# Tuning a nanobody against a branched-chain amino acid aminotransferase

The target is a branched-chain amino acid aminotransferase from Candidatus Marsarchaeota, possibly just one domain of it. Its site combines a helix with a neighbouring strand and loops.

Target: MQSNDTLRAQLDEMRSKLLVYVNGRFVKANEPAISAFDHGLLYGDGVYEAIRKYGDKIFMLEEHIERLYESAKTLRINIPYTKEELARIVKQTVEKNALKDAYIRIIITRGYGKMGVDPRGCVEPTVLVMAEPREPIFMISTFL

Starting nanobody: EVQLVESGGGLVQAGGSLRLSCVASGITSLSPGMAWYRQPPGNERDWVATIRNDVELYADSVKGRFTVSRDNAKNTLYLQMNSLEPEDTATYYCWDYKRKIWGQGTLVTVSS

This is the structural model for those sequences.
Amino acid sequence: MQSNDTLRAQLDEMRSKLLVYVNGRFVKANEPAISAFDHGLLYGDGVYEAIRKYGDKIFMLEEHIERLYESAKTLRINIPYTKEELARIVKQTVEKNALKDAYIRIIITRGYGKMGVDPRGCVEPTVLVMAEPREPIFMISTFL
Amino acid sequence: EVQLVESGGGLVQAGGSLRLSCVASGITSLSPGMAWYRQPPGNERDWVATIRNDVELYADSVKGRFTVSRDNAKNTLYLQMNSLEPEDTATYYCWDYKRKIWGQGTLVTVSS
């Protein structure tokens, strides 16, 4: 059984080499990226998409982004980017991390704001794009 | 009143370079998100490049040839255009995402 100290060390090693997009900055994945007063953390107030990259192709990127904007509209979160810009940020995130096969997440929260569920107390949405290596399942079976 | 004024357009031969400026007046600082768009003759306005804080984004047609940048002390957004092609001929506009305002445009003509 793996100890929590060993798991932490493995995660820190992997994450110190990865960059996450946060509102116009690329920051290290093992460093703080989101305010404790973000309504995504406090109240789950946000939307997300999960996307796979295999080789040089990000599968169904445009459809995932379309659905993300529909989800945001339902919650009345005004994503401060065009769909084309967000697609470019996803591509840049995988490029900066030199990822061939990847698991990608886009997360949009209501953002940093006053405590209380009233969304009018939030300053602006938080836009996060992250990616990790994801090996095909047959590669994992071969090694372990 | 907040205004964006583009400059630096003109006539240039293919393969040449131009640097466009967009000066913002009536404000103390540029918005974190600023962009360049262009409108070719007889066509719709097309996205060219965006800068958001430290991150630059480019349309495929200009990637590697154009560079967006800014000087916050001068409230100025720049577009460095290298290896210009006749297809780059357009009126170039700056856009402020936060304030939702356009500049008046500067014409770039690239001759063969």

All structures and outcomes here are computed predictions, untested by experiment. Numbering runs sequentially along each chain, without any antibody scheme.

The nanobody starts with CDR2 lying across the target's Y21–F26 stretch and the helix bearing E85, R88 and Q92. Its framework and CDR3 also reach that helix. Each variant makes swaps in the parent sequence, the best design so far.

## 1. Would the R52Y+V55Q variant bind less well than the parent sequence?

Prediction: yes, far less well. In the parent, R52 forms a salt bridge with the target's E85, hydrogen-bonds to P80's backbone and rests against Y81. The binder's V55 nestles against target residues Y21, G24, R25 and F26. The swaps remove a charge and make a hydrophobic contact polar, and no reliable pose emerges. Either could be responsible.

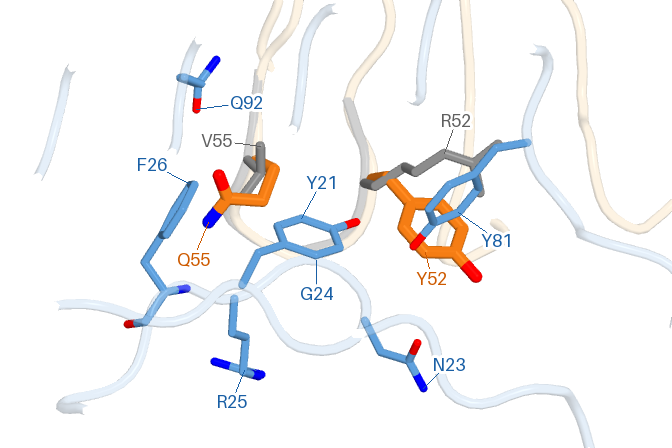
R52Y+V55Q overlaid on the parent's pose near target Y21, F26 and Y81, with old side chains gray, new ones orange and target residues blue. Each close-up shows one of several predicted models, with close polar atoms joined by dashes; a bond that most other predictions lack is treated as absent in the text.

## 2. How does T50K+R52K affect binding?

Prediction: negative, strongly so. The parent's T50 hydrogen-bonds to the target's E85, which R52 also holds. Lysines might seem suited to that acid, yet the variant finds no convincing placement. One may crowd position 50, while the other cannot reproduce arginine's flat, branched hydrogen-bonding group.

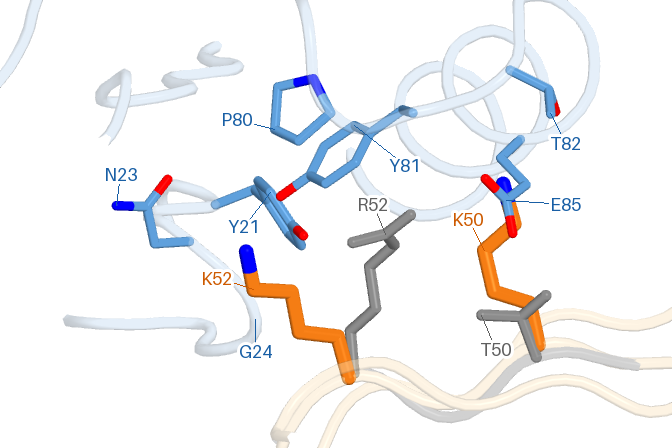
T50K+R52K overlaid on the parent's pose beside target P80, Y81 and E85.

## 3. Does T50S improve complementarity at the interface?

Prediction: yes, binding improves. Serine keeps the hydrogen bond to the target's E85 while shedding threonine's methyl group. Both this position and the binder's Y97 stop packing against E85, so the contacts don't explain the gain, though the hydroxyl appears sufficient. T50S joins the parent sequence.

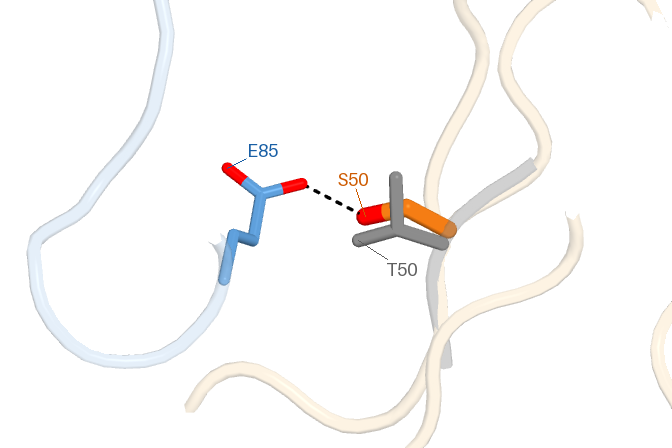
T50S beside target E85.

## 4. Is the nanobody a worse binder after R52S+Y58R?

Prediction: yes, much worse. Serine is uncharged and probably too short for R52's contacts. The binder's Y58 only grazes the target's R88, and arginine there could bring like charges together. With no dependable pose, both explanations remain tentative.

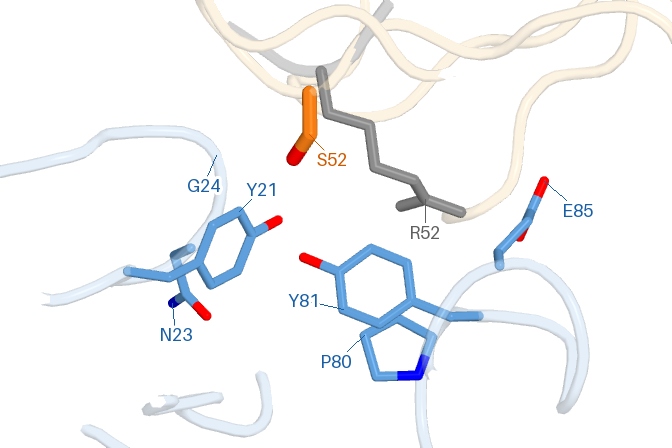
R52S near target P80, Y81 and E85.

## 5. Does R52S+E56Q favour binding or disfavour it?

Prediction: it heavily disfavours it, leaving the pose uncertain. The parent's E56 bonds to the target's Q92 through its backbone, which glutamine could also do. That makes losing R52 the likelier cause, although the swaps are not separated.

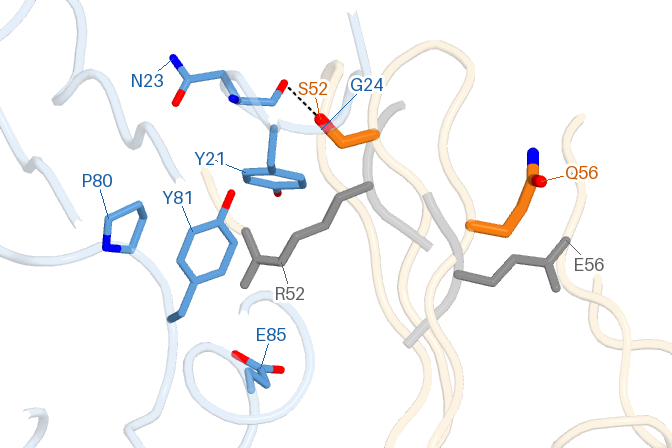
R52S+E56Q, with target N23, P80, Y81 and E85 among the residues drawn.

## 6. Would V55P bind less well than the parent sequence?

Prediction: yes, far less well. Besides packing, the binder's V55 makes a backbone-to-backbone hydrogen bond with the target's G24. Proline lacks an amide hydrogen and restricts the backbone, which may disrupt this pairing. The variant has no trustworthy pose.

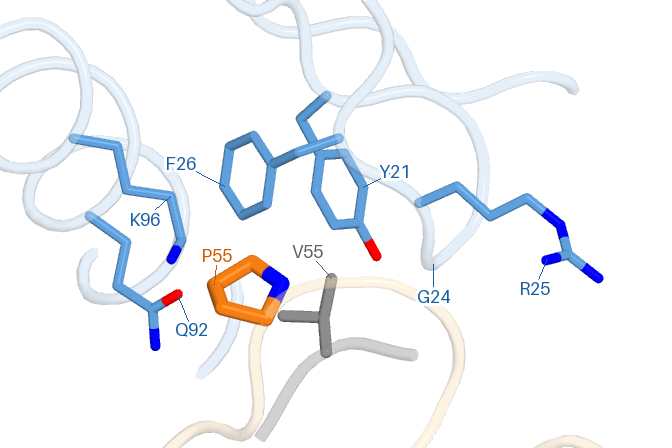
V55P overlaid on the parent's pose near target Y21, G24, R25 and F26.

## 7. What is the effect of R52L+V55G on binding?

Prediction: sharply negative. Leucine cannot form R52's salt bridge with the target's E85, and glycine has no side chain to lay against Y21 and F26. The nanobody fails to settle into a clear position, plausibly because both anchors weaken.

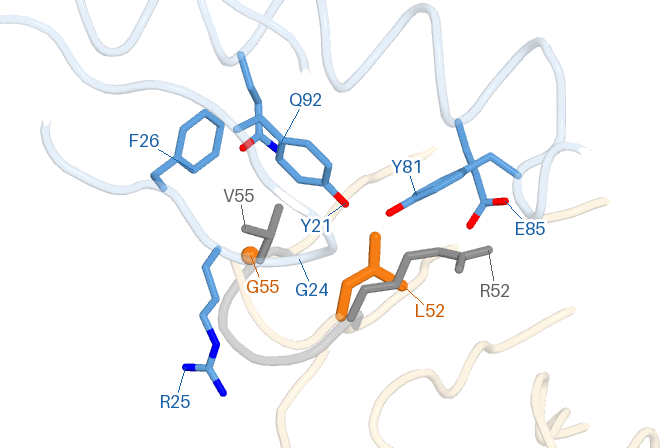
R52L+V55G overlaid on the parent's pose near target Y21, F26, Y81 and E85.

## 8. Does V55W+Y58Q improve the fit to the target?

Prediction: no, binding worsens greatly, and the pose is unresolved. Tryptophan may be too large for valine's place against the target's Y21 and F26. Glutamine also removes the aromatic ring near the target's R88, so the blame cannot be assigned.

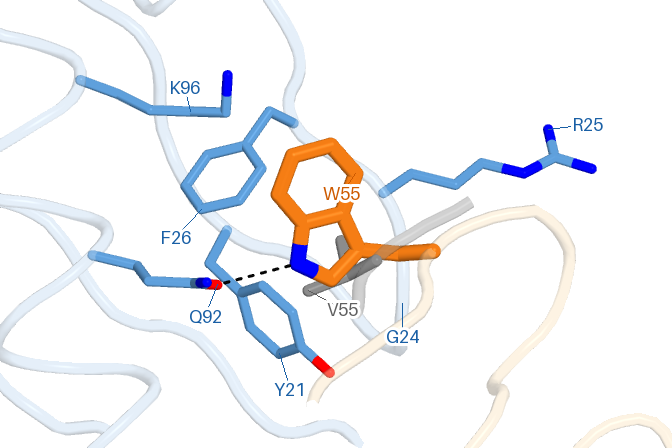
V55W near target Y21, G24, R25 and F26.

## 9. Is the nanobody a worse binder after Y58W+Y97E?

Prediction: no, it binds better. Where tyrosine only brushed the target's R88, W58 packs against R88 and Q92 and adds a backbone hydrogen bond to R88. A broad indole ring suits such long side chains.

In CDR3, Y97E trades a hydrogen bond with the target's E85 for contact with P80. The binder's D60 also gains a salt bridge with the target's K91. Neither swap can take sole credit, and both carry forward.

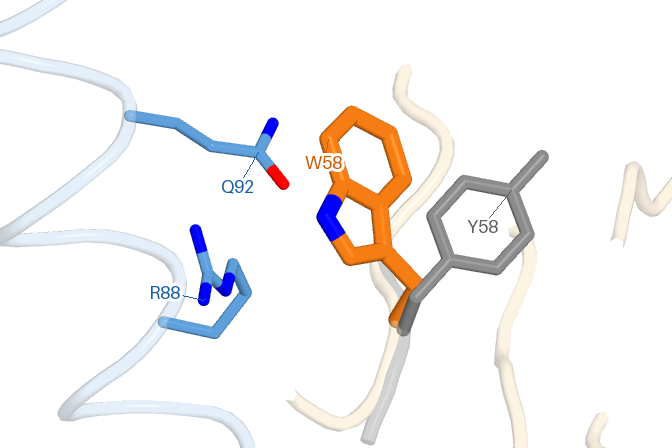
Y58W beside target R88 and Q92.

## 10. Does S50T+R52D favour binding or disfavour it?

Prediction: it disfavours it, and the nanobody adopts a different pose. Both positions give up the target's E85. The binder's T50 now touches target Y54, while D52 pairs with the target's own R52 and contacts its F59. Repulsion between aspartate and E85 may drive the move, since threonine occupied position 50 in the original pose.

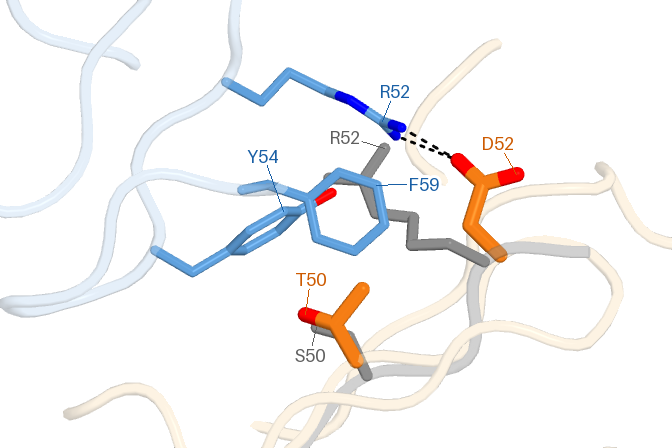
S50T+R52D near target R52, Y54 and F59, with the old binder overlaid on the new pose.

## 11. Would L57Q bind less well than the parent sequence?

Prediction: yes, far less well. The binder's L57 lies against the target helix at E85, R88 and I89. Glutamine puts a polar amide where leucine likely meets I89 and the hydrocarbon stems of its charged neighbours. This swap alone leaves no credible pose.

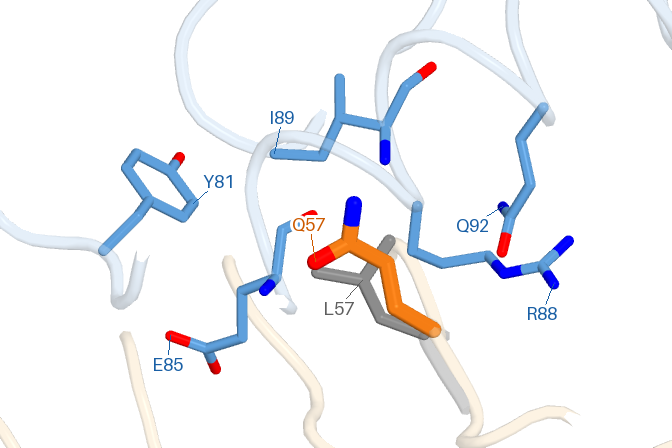
L57Q overlaid on the parent's pose near target E85, R88 and I89.

## 12. How does R52Y+D54H affect binding?

Prediction: negative, by a wide margin. Y52 still hydrogen-bonds to the target's P80 backbone and E85 and packs against Y81, but cannot form the salt bridge. H54 keeps the backbone bond to target G24 while losing contact with R25. The binder's D60 also releases target K91. Preserved hydrogen bonds apparently cannot offset these losses.

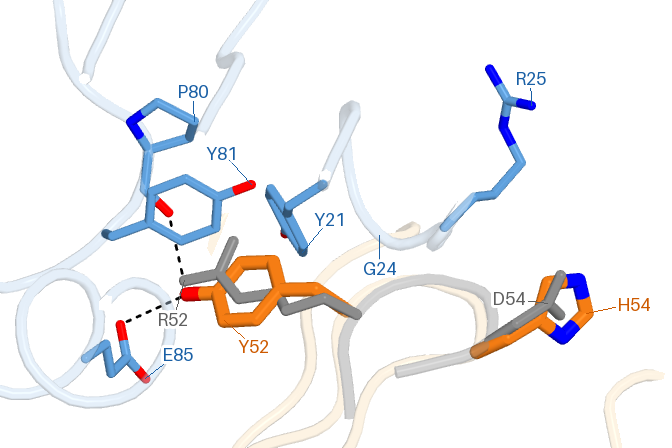
R52Y+D54H near target G24, R25, P80, Y81 and E85.

## 13. Does S50R improve complementarity at the interface?

Prediction: no, binding becomes much worse. Arginine replaces the small hydroxyl bonded to the target's E85, and no stable placement is found. Despite its complementary charge, it may not fit alongside the binder's R52.

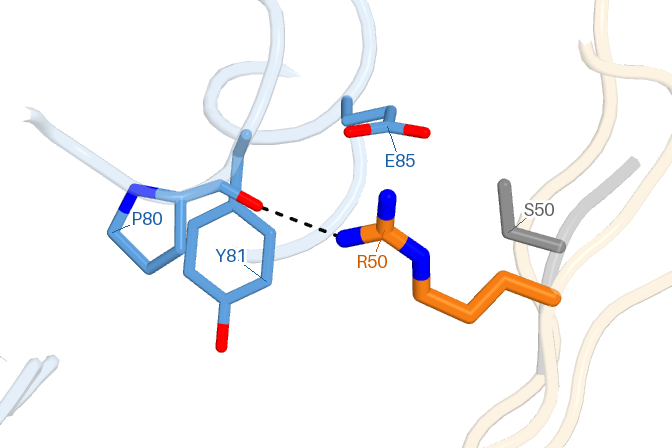
S50R near target P80, Y81 and E85.

## 14. Is the nanobody a worse binder after S50K?

Prediction: yes, far worse, again without a clear pose. Lysine is slimmer than arginine but still much longer than serine. Both results suggest that position 50 needs a short hydrogen-bonding partner for the target's E85.

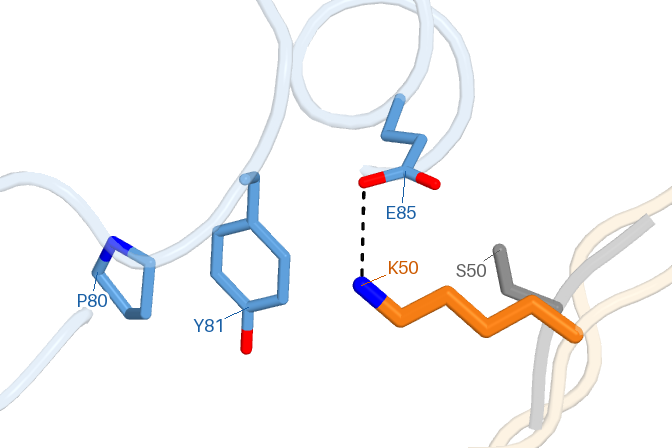
S50K near target P80, Y81 and E85.

## 15. Does G33A+E56T favour binding or disfavour it?

Prediction: it favours it. Position 33 in CDR1 makes no lasting target contact with either residue, and T56 retains the backbone hydrogen bond to the target's Q92. The contacts don't explain the gain, though either swap might steady the binder's shape. Both enter the parent sequence.

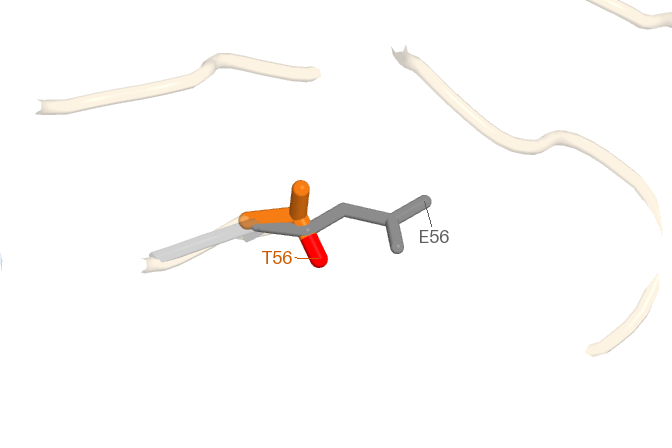
E56T, with no target residue close enough to be drawn.

## 16. Would V55I bind less well than the parent sequence?

Prediction: yes, less well. Isoleucine still packs against the target's Y21, G24, R25 and F26, but loses the backbone hydrogen bond to G24. Its extra carbon may push the backbones apart, so valine stays.

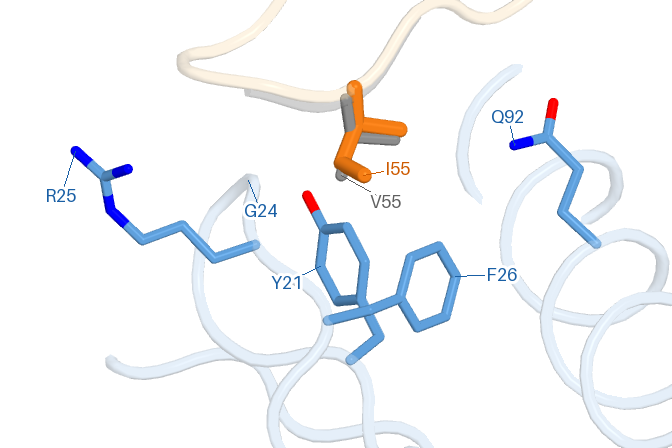
V55I near target Y21, G24, R25 and F26.

## The resulting design

The best design is variant 15, carrying G33A+T50S+E56T+Y58W+Y97E. It has a confidently modelled interface and is predicted to bind far better than the start.

Final nanobody: EVQLVESGGGLVQAGGSLRLSCVASGITSLSPAMAWYRQPPGNERDWVASIRNDVTLWADSVKGRFTVSRDNAKNTLYLQMNSLEPEDTATYYCWDEKRKIWGQGTLVTVSS

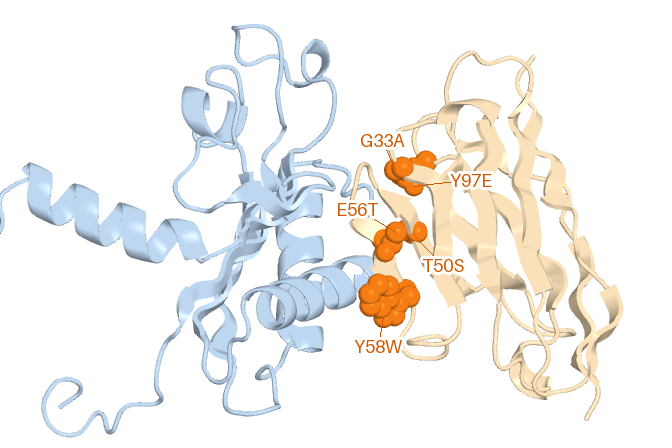
The whole final complex, with the target pale blue, the binder pale orange and side chains that differ from the start as orange spheres.

## What this target wants

The predictions favor a CDR2 that meets the target's E85 with a small serine at 50 and an arginine at 52. Every variant replacing R52 fares worse, though each carries a second swap.

At the target's Y21–F26 stretch, they favor valine at 55, with the binder's N53, D54 and V55 hydrogen-bonding to the target backbone and D54 pairing with R25. Along the helix, they favor hydrophobic L57 against target I89. Tryptophan at 58, against R88 and Q92, is favored in combination with E97, as is T56 with A33.

The framework contributes throughout, although it is never varied. W47 packs on the helix, and in the final design D60 pairs with target R88 and K91, and K63 with E95.

The predictions argue against long cationic side chains at 50, losing the arginine at 52, proline or added bulk at 55, and polar glutamine at 57.